Target, an AAA family ATPase from Acetobacteraceae: MAEAAPILWLIAGPNGVGKTTYARRYLRTAAGTERFVNLDELARGLSPLTQTPDAQTATRAARLVLTLVEEGIAARRSFALETTLAGLTHLRTVQSAKSAGFGVNLLFCILPDVGLALRRIADRVAAGGHAVPEADARRRFPRACANFARYAAACDLWRILDTQLAEPRLVASGPPSAIADPALLAGLPAPLKQAVTPG

Starting binder, a nanobody (VHH) numbered sequentially along its chain: QVKLEESGGGLVQAGGSLRLSCAASGRTEDIVRAGWFRQTPGKERELVAAISVGNGRTHYADSVKGRFTISRDNAKSTVYLQMNSLKPEDTAVYYCAANVFGSFDYYWGPGTQVTVSS

The site spans target strands carrying Ile7, Trp9, Leu107 and Leu157, with neighbouring helices and loops. The binder's CDR3 lies across Trp9, CDR1 reaches Leu157 and the backbone around Pro6, and CDR2 sits by Asp156 and Lys98. All structures and outcomes here are computed, with none measured in the lab. Each step mutates the incumbent, the best design so far.

## Step 1: G102V

Q: Gly102 in CDR3 only grazes the target's Trp9, Tyr26, Leu27 and Arg28. What does G102V do?

A: It is predicted to be tolerated, ranking about level, and is not kept. Valine rests against the target's Trp9, Tyr26 and Leu107, and binder Ser103 gains a backbone hydrogen bond to Trp9. Binder Phe104 loses the target's Thr29, perhaps offsetting those gains.

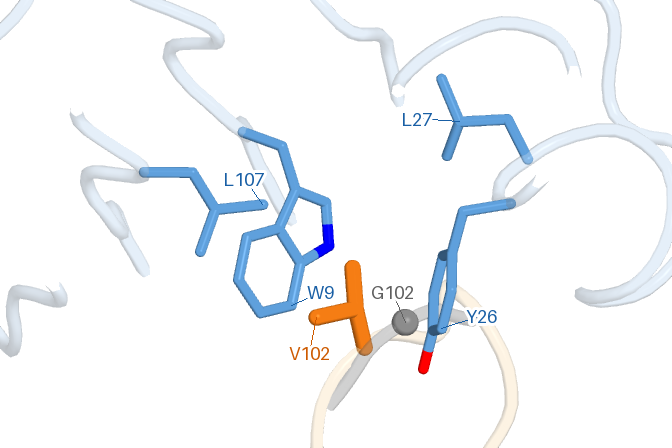
G102V near target Trp9, Tyr26, Leu27 and Leu107, with the old side chain gray, the new one orange and target residues blue. Here and below, any dashes link polar atoms that lie close in one sampled model; the discussion ignores those that don't recur across predictions.

## Step 2: V32T+N55S

Q: Val32 in CDR1 touches the target's Leu157, and Asn55 in CDR2 hydrogen-bonds to its Asp156. How does V32T+N55S fare?

A: It ranks better and becomes the incumbent. Threonine keeps the Leu157 contact, while serine keeps the Asp156 bond and adds another between the two backbones. The shorter side chain may let the loop settle closer, though either mutation could be responsible.

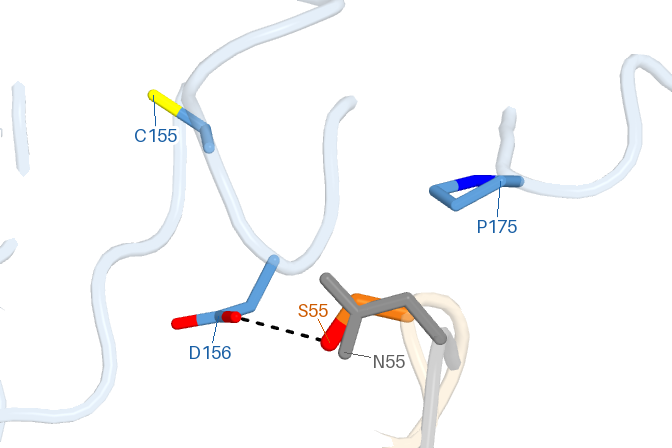
N55S beside target Cys155, Asp156 and Pro175.

## Step 3: G54I+R57N

Q: In CDR2, Gly54 skims the target's Asp156 and Pro175. Arg57 forms a salt bridge with Asp156 and bonds to the target's Phe102 backbone, despite lying near the positive Lys98. What follows from G54I+R57N?

A: The pair is predicted to be severely damaging, leaving no reliable binding arrangement. Asparagine lacks arginine's charge and reach, and isoleucine may crowd the loop.

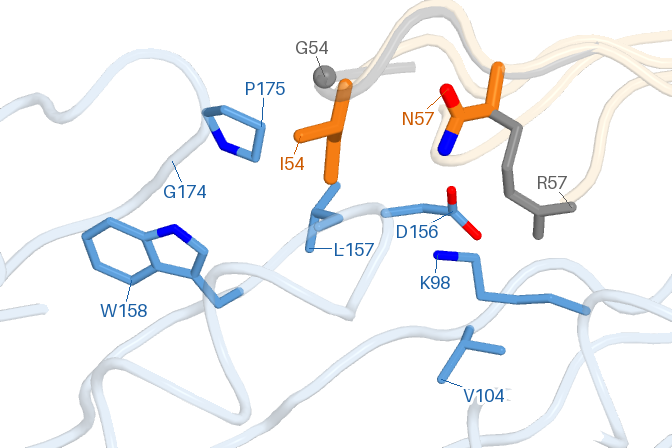
G54I+R57N overlaid on the earlier pose, near target Lys98, Asp156 and Pro175.

## Step 4: S55D+Y106I

Q: Ser55 bonds to the target's Asp156. Tyr106 in CDR3 touches its Ala5 and Ile7 and bonds to the Ala5 backbone. Where does S55D+Y106I rank?

A: It ranks far worse, and the binder cannot be placed with confidence. The new aspartate would probably repel Asp156, while isoleucine has no hydrogen-bonding side chain.

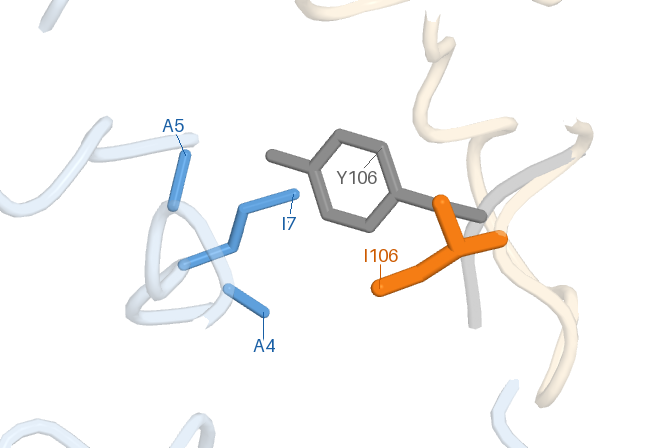
Y106I overlaid on the earlier pose, near target Ala4, Ala5 and Ile7.

## Step 5: H59V+N99Y

Q: His59 in CDR2 lies against the target's Gly101, and Asn99 in CDR3 against its Ile7. What about H59V+N99Y?

A: This ranks much worse, with no dependable pose. Tyrosine may be too large beside Ile7, or valine too short to reach Gly101.

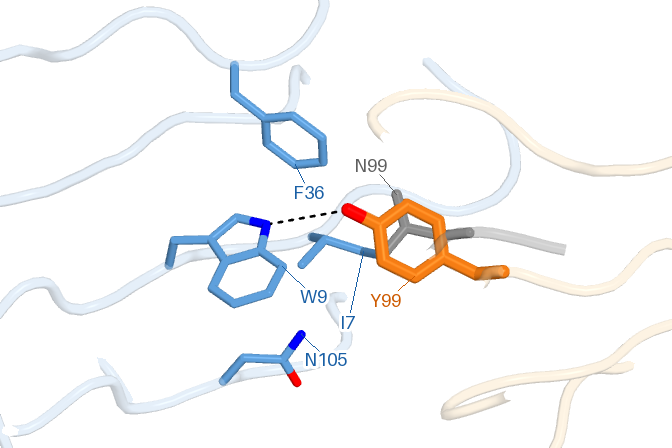
N99Y near target Ile7, Trp9, Phe36 and Asn105.

## Step 6: F101W

Q: Phe101 in CDR3 contacts the target's Trp9, Leu107 and Arg159. What is the effect of F101W?

A: It is predicted to be advantageous and is carried forward. Tryptophan keeps those partners and adds the target's Asn105, Leu157 and Trp158, while binder Thr32 also reaches Asn105. The broader, largely nonpolar ring probably covers these strands more fully.

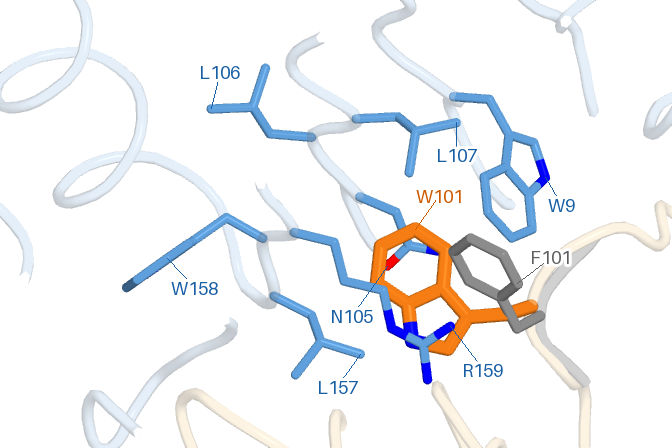
F101W among target Trp9, Asn105, Leu107, Leu157, Trp158 and Arg159.

## Step 7: R57D+W101S

Q: Arg57 pairs with the target's Asp156, and Trp101 covers the patch around its Trp9 and Leu107. How does R57D+W101S compare?

A: Heavy damage is predicted, and no credible pose emerges. Aspartate would face a like charge at Asp156, and serine would leave the hydrophobic patch mostly bare.

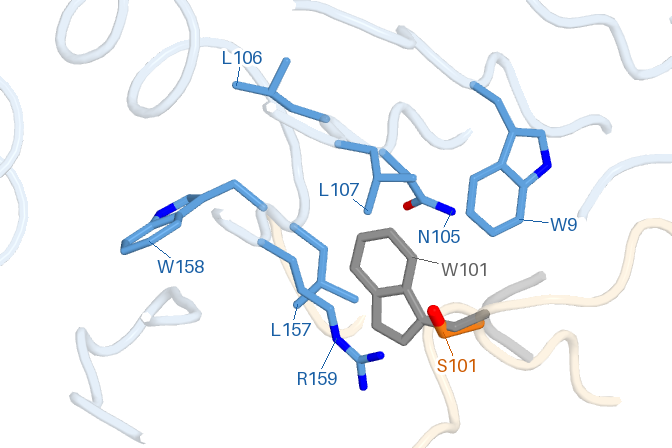
W101S overlaid on the earlier pose, near target Trp9, Leu107, Leu157 and Arg159.

## Step 8: G54D

Q: Gly54 makes slight contact with the target's Asp156, Leu157 and Pro175. What happens with G54D?

A: It ranks far worse, with the binder's placement uncertain. Repulsion from Asp156 is plausible, but neutral isoleucine also featured in a large drop, so the loop may need glycine's size or flexibility.

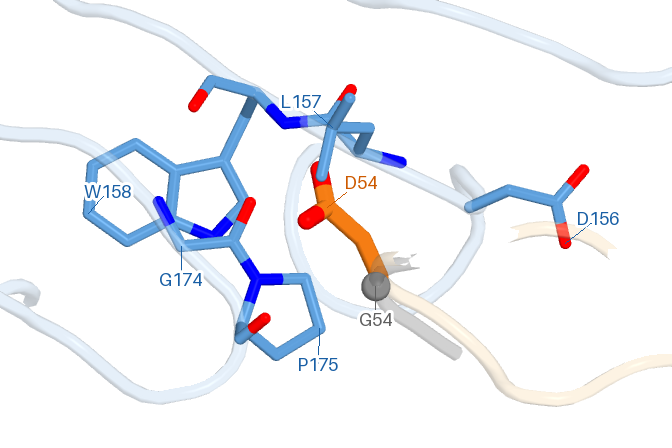
G54D overlaid on the earlier pose, near target Asp156, Leu157 and Pro175.

## Step 9: R33G+S52G

Q: Arg33 in CDR1 bonds to the target backbone at Pro6 and Gly101 and touches nearby residues. Ser52 in CDR2 rests on the target's Asp156. What does R33G+S52G bring?

A: It is predicted to be very damaging and yields no trustworthy complex. Glycines remove both side chains, including arginine's hydrogen-bond donors, and may loosen both loops.

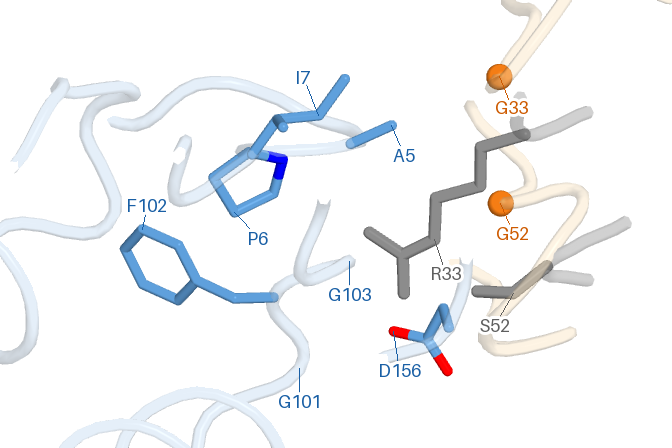
R33G+S52G near target Pro6, Gly101, Phe102 and Asp156.

## Step 10: H59L+G102L

Q: His59 touches the target's Gly101, while binder Gly102 brushes the target's Trp9, Tyr26 and Leu27. How does H59L+G102L do?

A: The pair ranks better and takes over as incumbent. Leu59 keeps the Gly101 contact, and Leu102 nestles against the target's Trp9, Tyr22 and Tyr26. Binder Glu29 and Ser103 gain backbone hydrogen bonds to target Arg159 and Trp9 respectively, though binder Phe37 loses Ala4 and Trp101 loses Asn105. Leucine may fill the aromatic corner better than valine did, but H59L could also contribute.

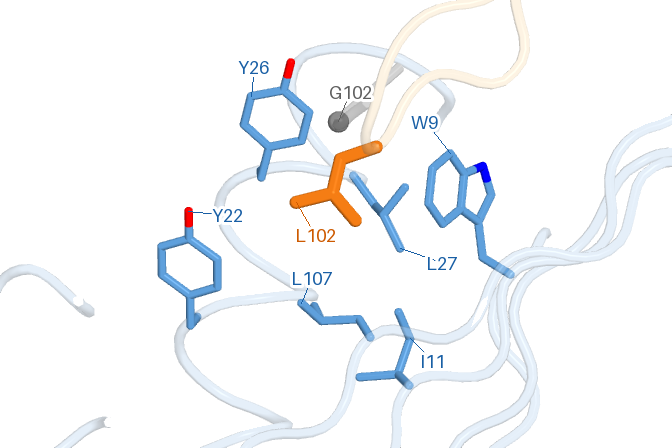
G102L among target Trp9, Tyr22, Tyr26 and Leu27.

## Step 11: S52K+D105Y

Q: Ser52 sits against the target's Asp156, and Asp105 in CDR3 just reaches its Ala30. What comes of S52K+D105Y?

A: It ranks much worse, without a convincing pose. Lysine could in principle pair with Asp156, but may not fit in serine's space. The bulky tyrosine could equally be the cause.

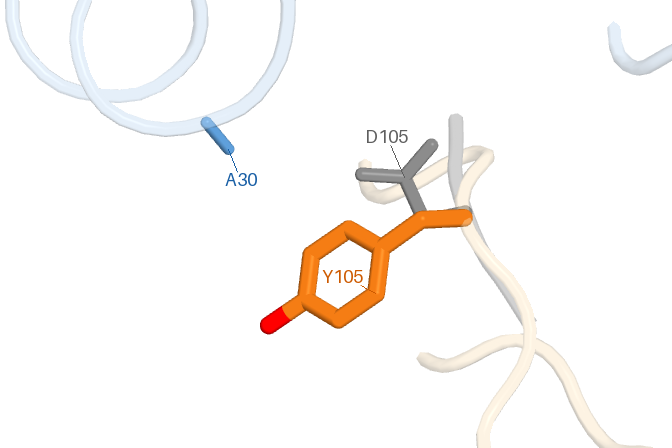
D105Y overlaid on the earlier pose, beside target Ala30.

## Step 12: S103F

Q: Ser103 in CDR3 hydrogen-bonds through its backbone to the target's Trp9. What does S103F change?

A: A strongly damaging effect is predicted. The binder shifts, and phenylalanine only grazes Trp9, without the hydrogen bond. Binder Leu102 loses Trp9, and Phe104 loses the target's Ala80. The ring seems to displace the loop and undo its neighbours' packing.

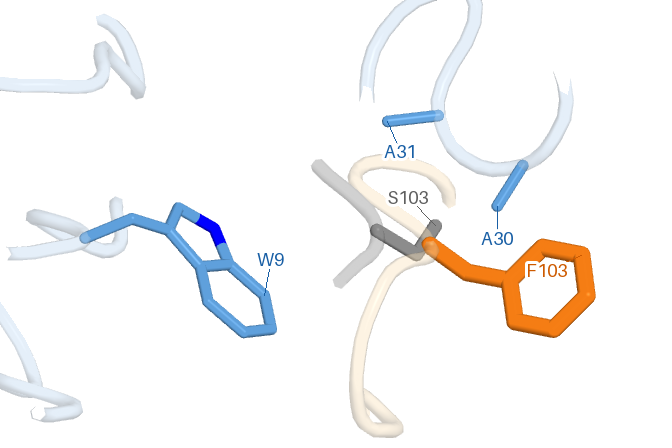
S103F near target Trp9, Ala30 and Ala31.

## Step 13: G54M+L102Y

Q: Gly54 lies lightly against the target's Asp156, Leu157 and Pro175, and Leu102 meets its Trp9, Tyr22 and Tyr26. How does G54M+L102Y rank?

A: It ranks far worse, and no pose is reliable. Every replacement of Gly54 so far accompanies a large drop, so methionine is suspect and tyrosine's own effect stays unclear.

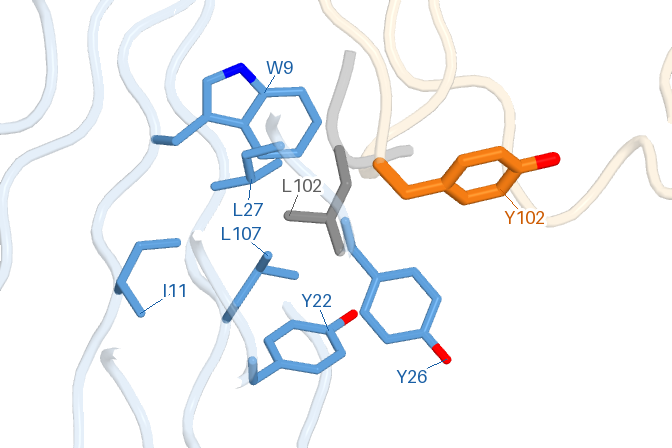
L102Y near target Trp9, Tyr22, Tyr26 and Leu27.

## Step 14: F104Y

Q: Phe104 in CDR3 is surrounded by the target's Trp9, Leu27, Arg35, Ser78, Phe79 and Ala80. What does F104Y do?

A: It is predicted to be severely damaging, leaving the binding mode unresolved. Only a hydroxyl is added, which suggests a snug pocket with no room or partner for it.

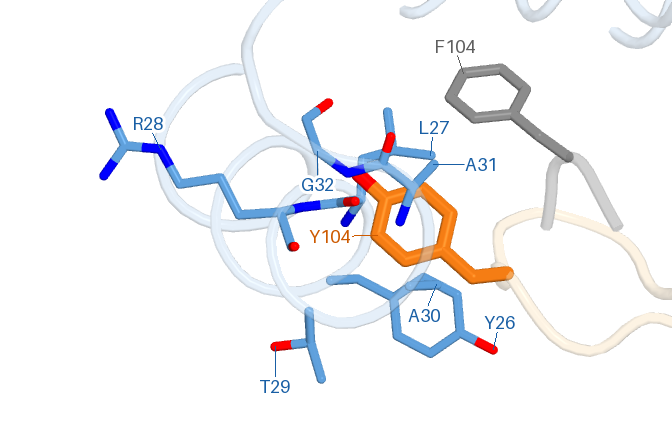
F104Y overlaid on the earlier pose, near target Tyr26 through Gly32.

## Step 15: W101Y

Q: Trp101 contacts the target's Trp9, Leu107, Leu157 and Arg159. How does W101Y compare?

A: It ranks far worse. Tyrosine gains a hydrogen bond to the target's Tyr22 but gives up Leu157. Binder Asp30 loses its salt bridge with Arg159, and Phe104 loses the target's Ala80. Broad nonpolar coverage apparently matters more here than the added bond.

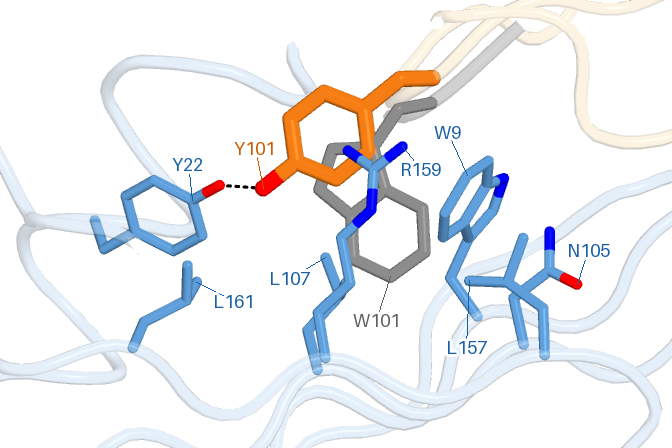
W101Y among target Trp9, Tyr22, Leu107, Leu157 and Arg159.

## Step 16: R57K+W101E

Q: Arg57 bonds to the target's Asp156 and its Lys98 and Phe102 backbone, while Trp101 spans Trp9, Leu107, Leu157 and Arg159. What about R57K+W101E?

A: Major damage is predicted, with no well-supported pose. Lysine keeps the charge but has fewer hydrogen-bonding options. Glutamate puts a charge on a mostly hydrophobic patch, which may suffice to explain the drop.

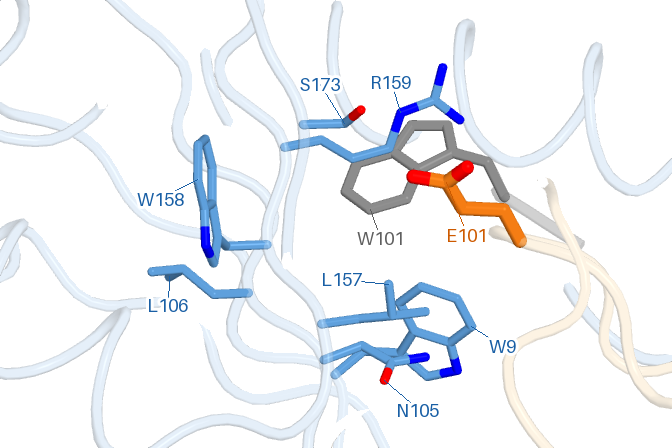
W101E near target Trp9, Asn105, Leu157 and Arg159.

## Step 17: T32Y+W101Q

Q: Thr32 touches the target's Asn105 and Leu157, and Trp101 covers the adjoining Trp9 patch. Where does T32Y+W101Q land?

A: It ranks much worse, and the binder's position is in doubt. Glutamine probably cannot replace the ring's packing, and tyrosine may crowd the strands.

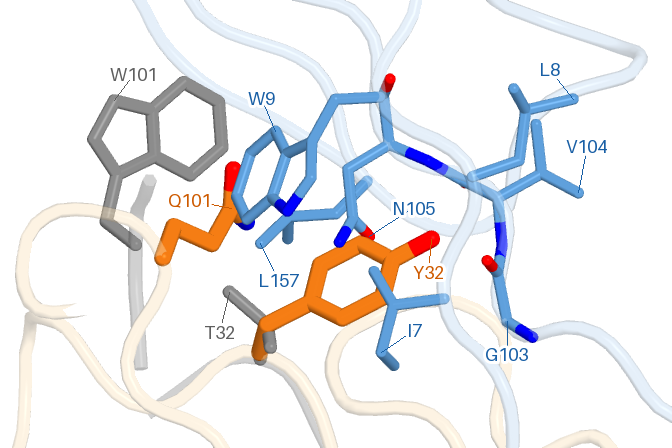
T32Y+W101Q overlaid on the earlier pose, near target Ile7, Trp9, Asn105 and Leu157.

## Step 18: T32Y

Q: With Thr32 against the target's Asn105 and Leu157, what does T32Y do alone?

A: It is predicted to be highly damaging. Tyrosine contacts the target's Ile7, Trp9 and Asn105 and leaves Leu157. Binder Arg33 and Leu47 gain contacts with the target's Ala5, but Arg33 loses Gly101 and Gly103, and Leu59 loses Gly101. The large ring appears to push the binder off that stretch.

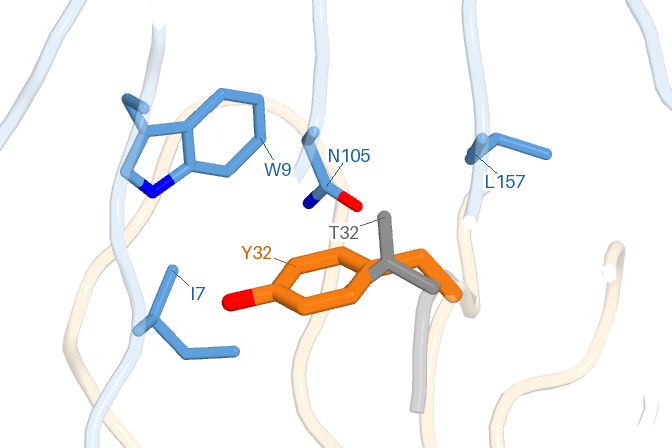
T32Y near target Ile7, Trp9, Asn105 and Leu157.

## The resulting design

The best design carries V32T+N55S+H59L+F101W+G102L. It ranks far better than the start, and its predicted interface is confident.

Final sequence: QVKLEESGGGLVQAGGSLRLSCAASGRTEDITRAGWFRQTPGKERELVAAISVGSGRTLYADSVKGRFTISRDNAKSTVYLQMNSLKPEDTAVYYCAANVWLSFDYYWGPGTQVTVSS

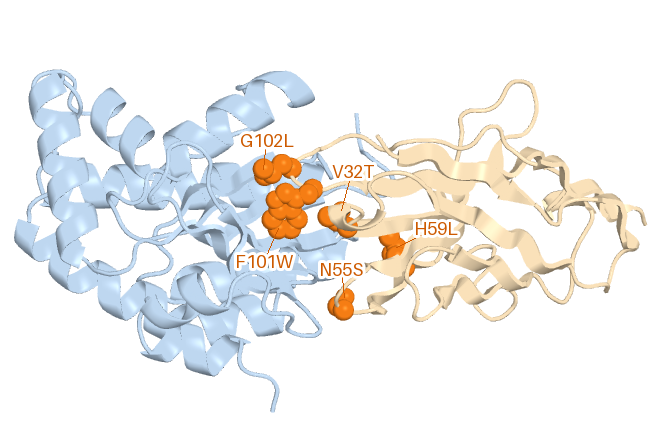
The whole final complex, with the target pale blue, the binder pale orange and side chains that differ from the start as orange spheres.

## What this target wants

The predictions favor a hydrophobic CDR3 wrapped around the target's Trp9. The clearest preferences are tryptophan at binder position 101 and phenylalanine at 104, since tyrosine at either ranks far worse. Leucine suits 102, though its gain comes jointly with Leu59. A small residue at 103 appears to preserve the backbone bond to Trp9.

Near the target's Asp156 and Leu157, they favor compact binder residues: Thr32, Ser52, Gly54 and Ser55. Arg33 and Arg57 supply bonds to the target backbone, Arg57 adds the Asp156 salt bridge, and Asn99 and Tyr106 meet the target's Ile7. Those four, like Ser52, are changed only in pairs, so their individual importance is inferred.

The predictions argue against bulk at binder positions 32 and 103, replacing Gly54, acidic residues facing the target's Asp156, and small or polar replacements for binder Trp101.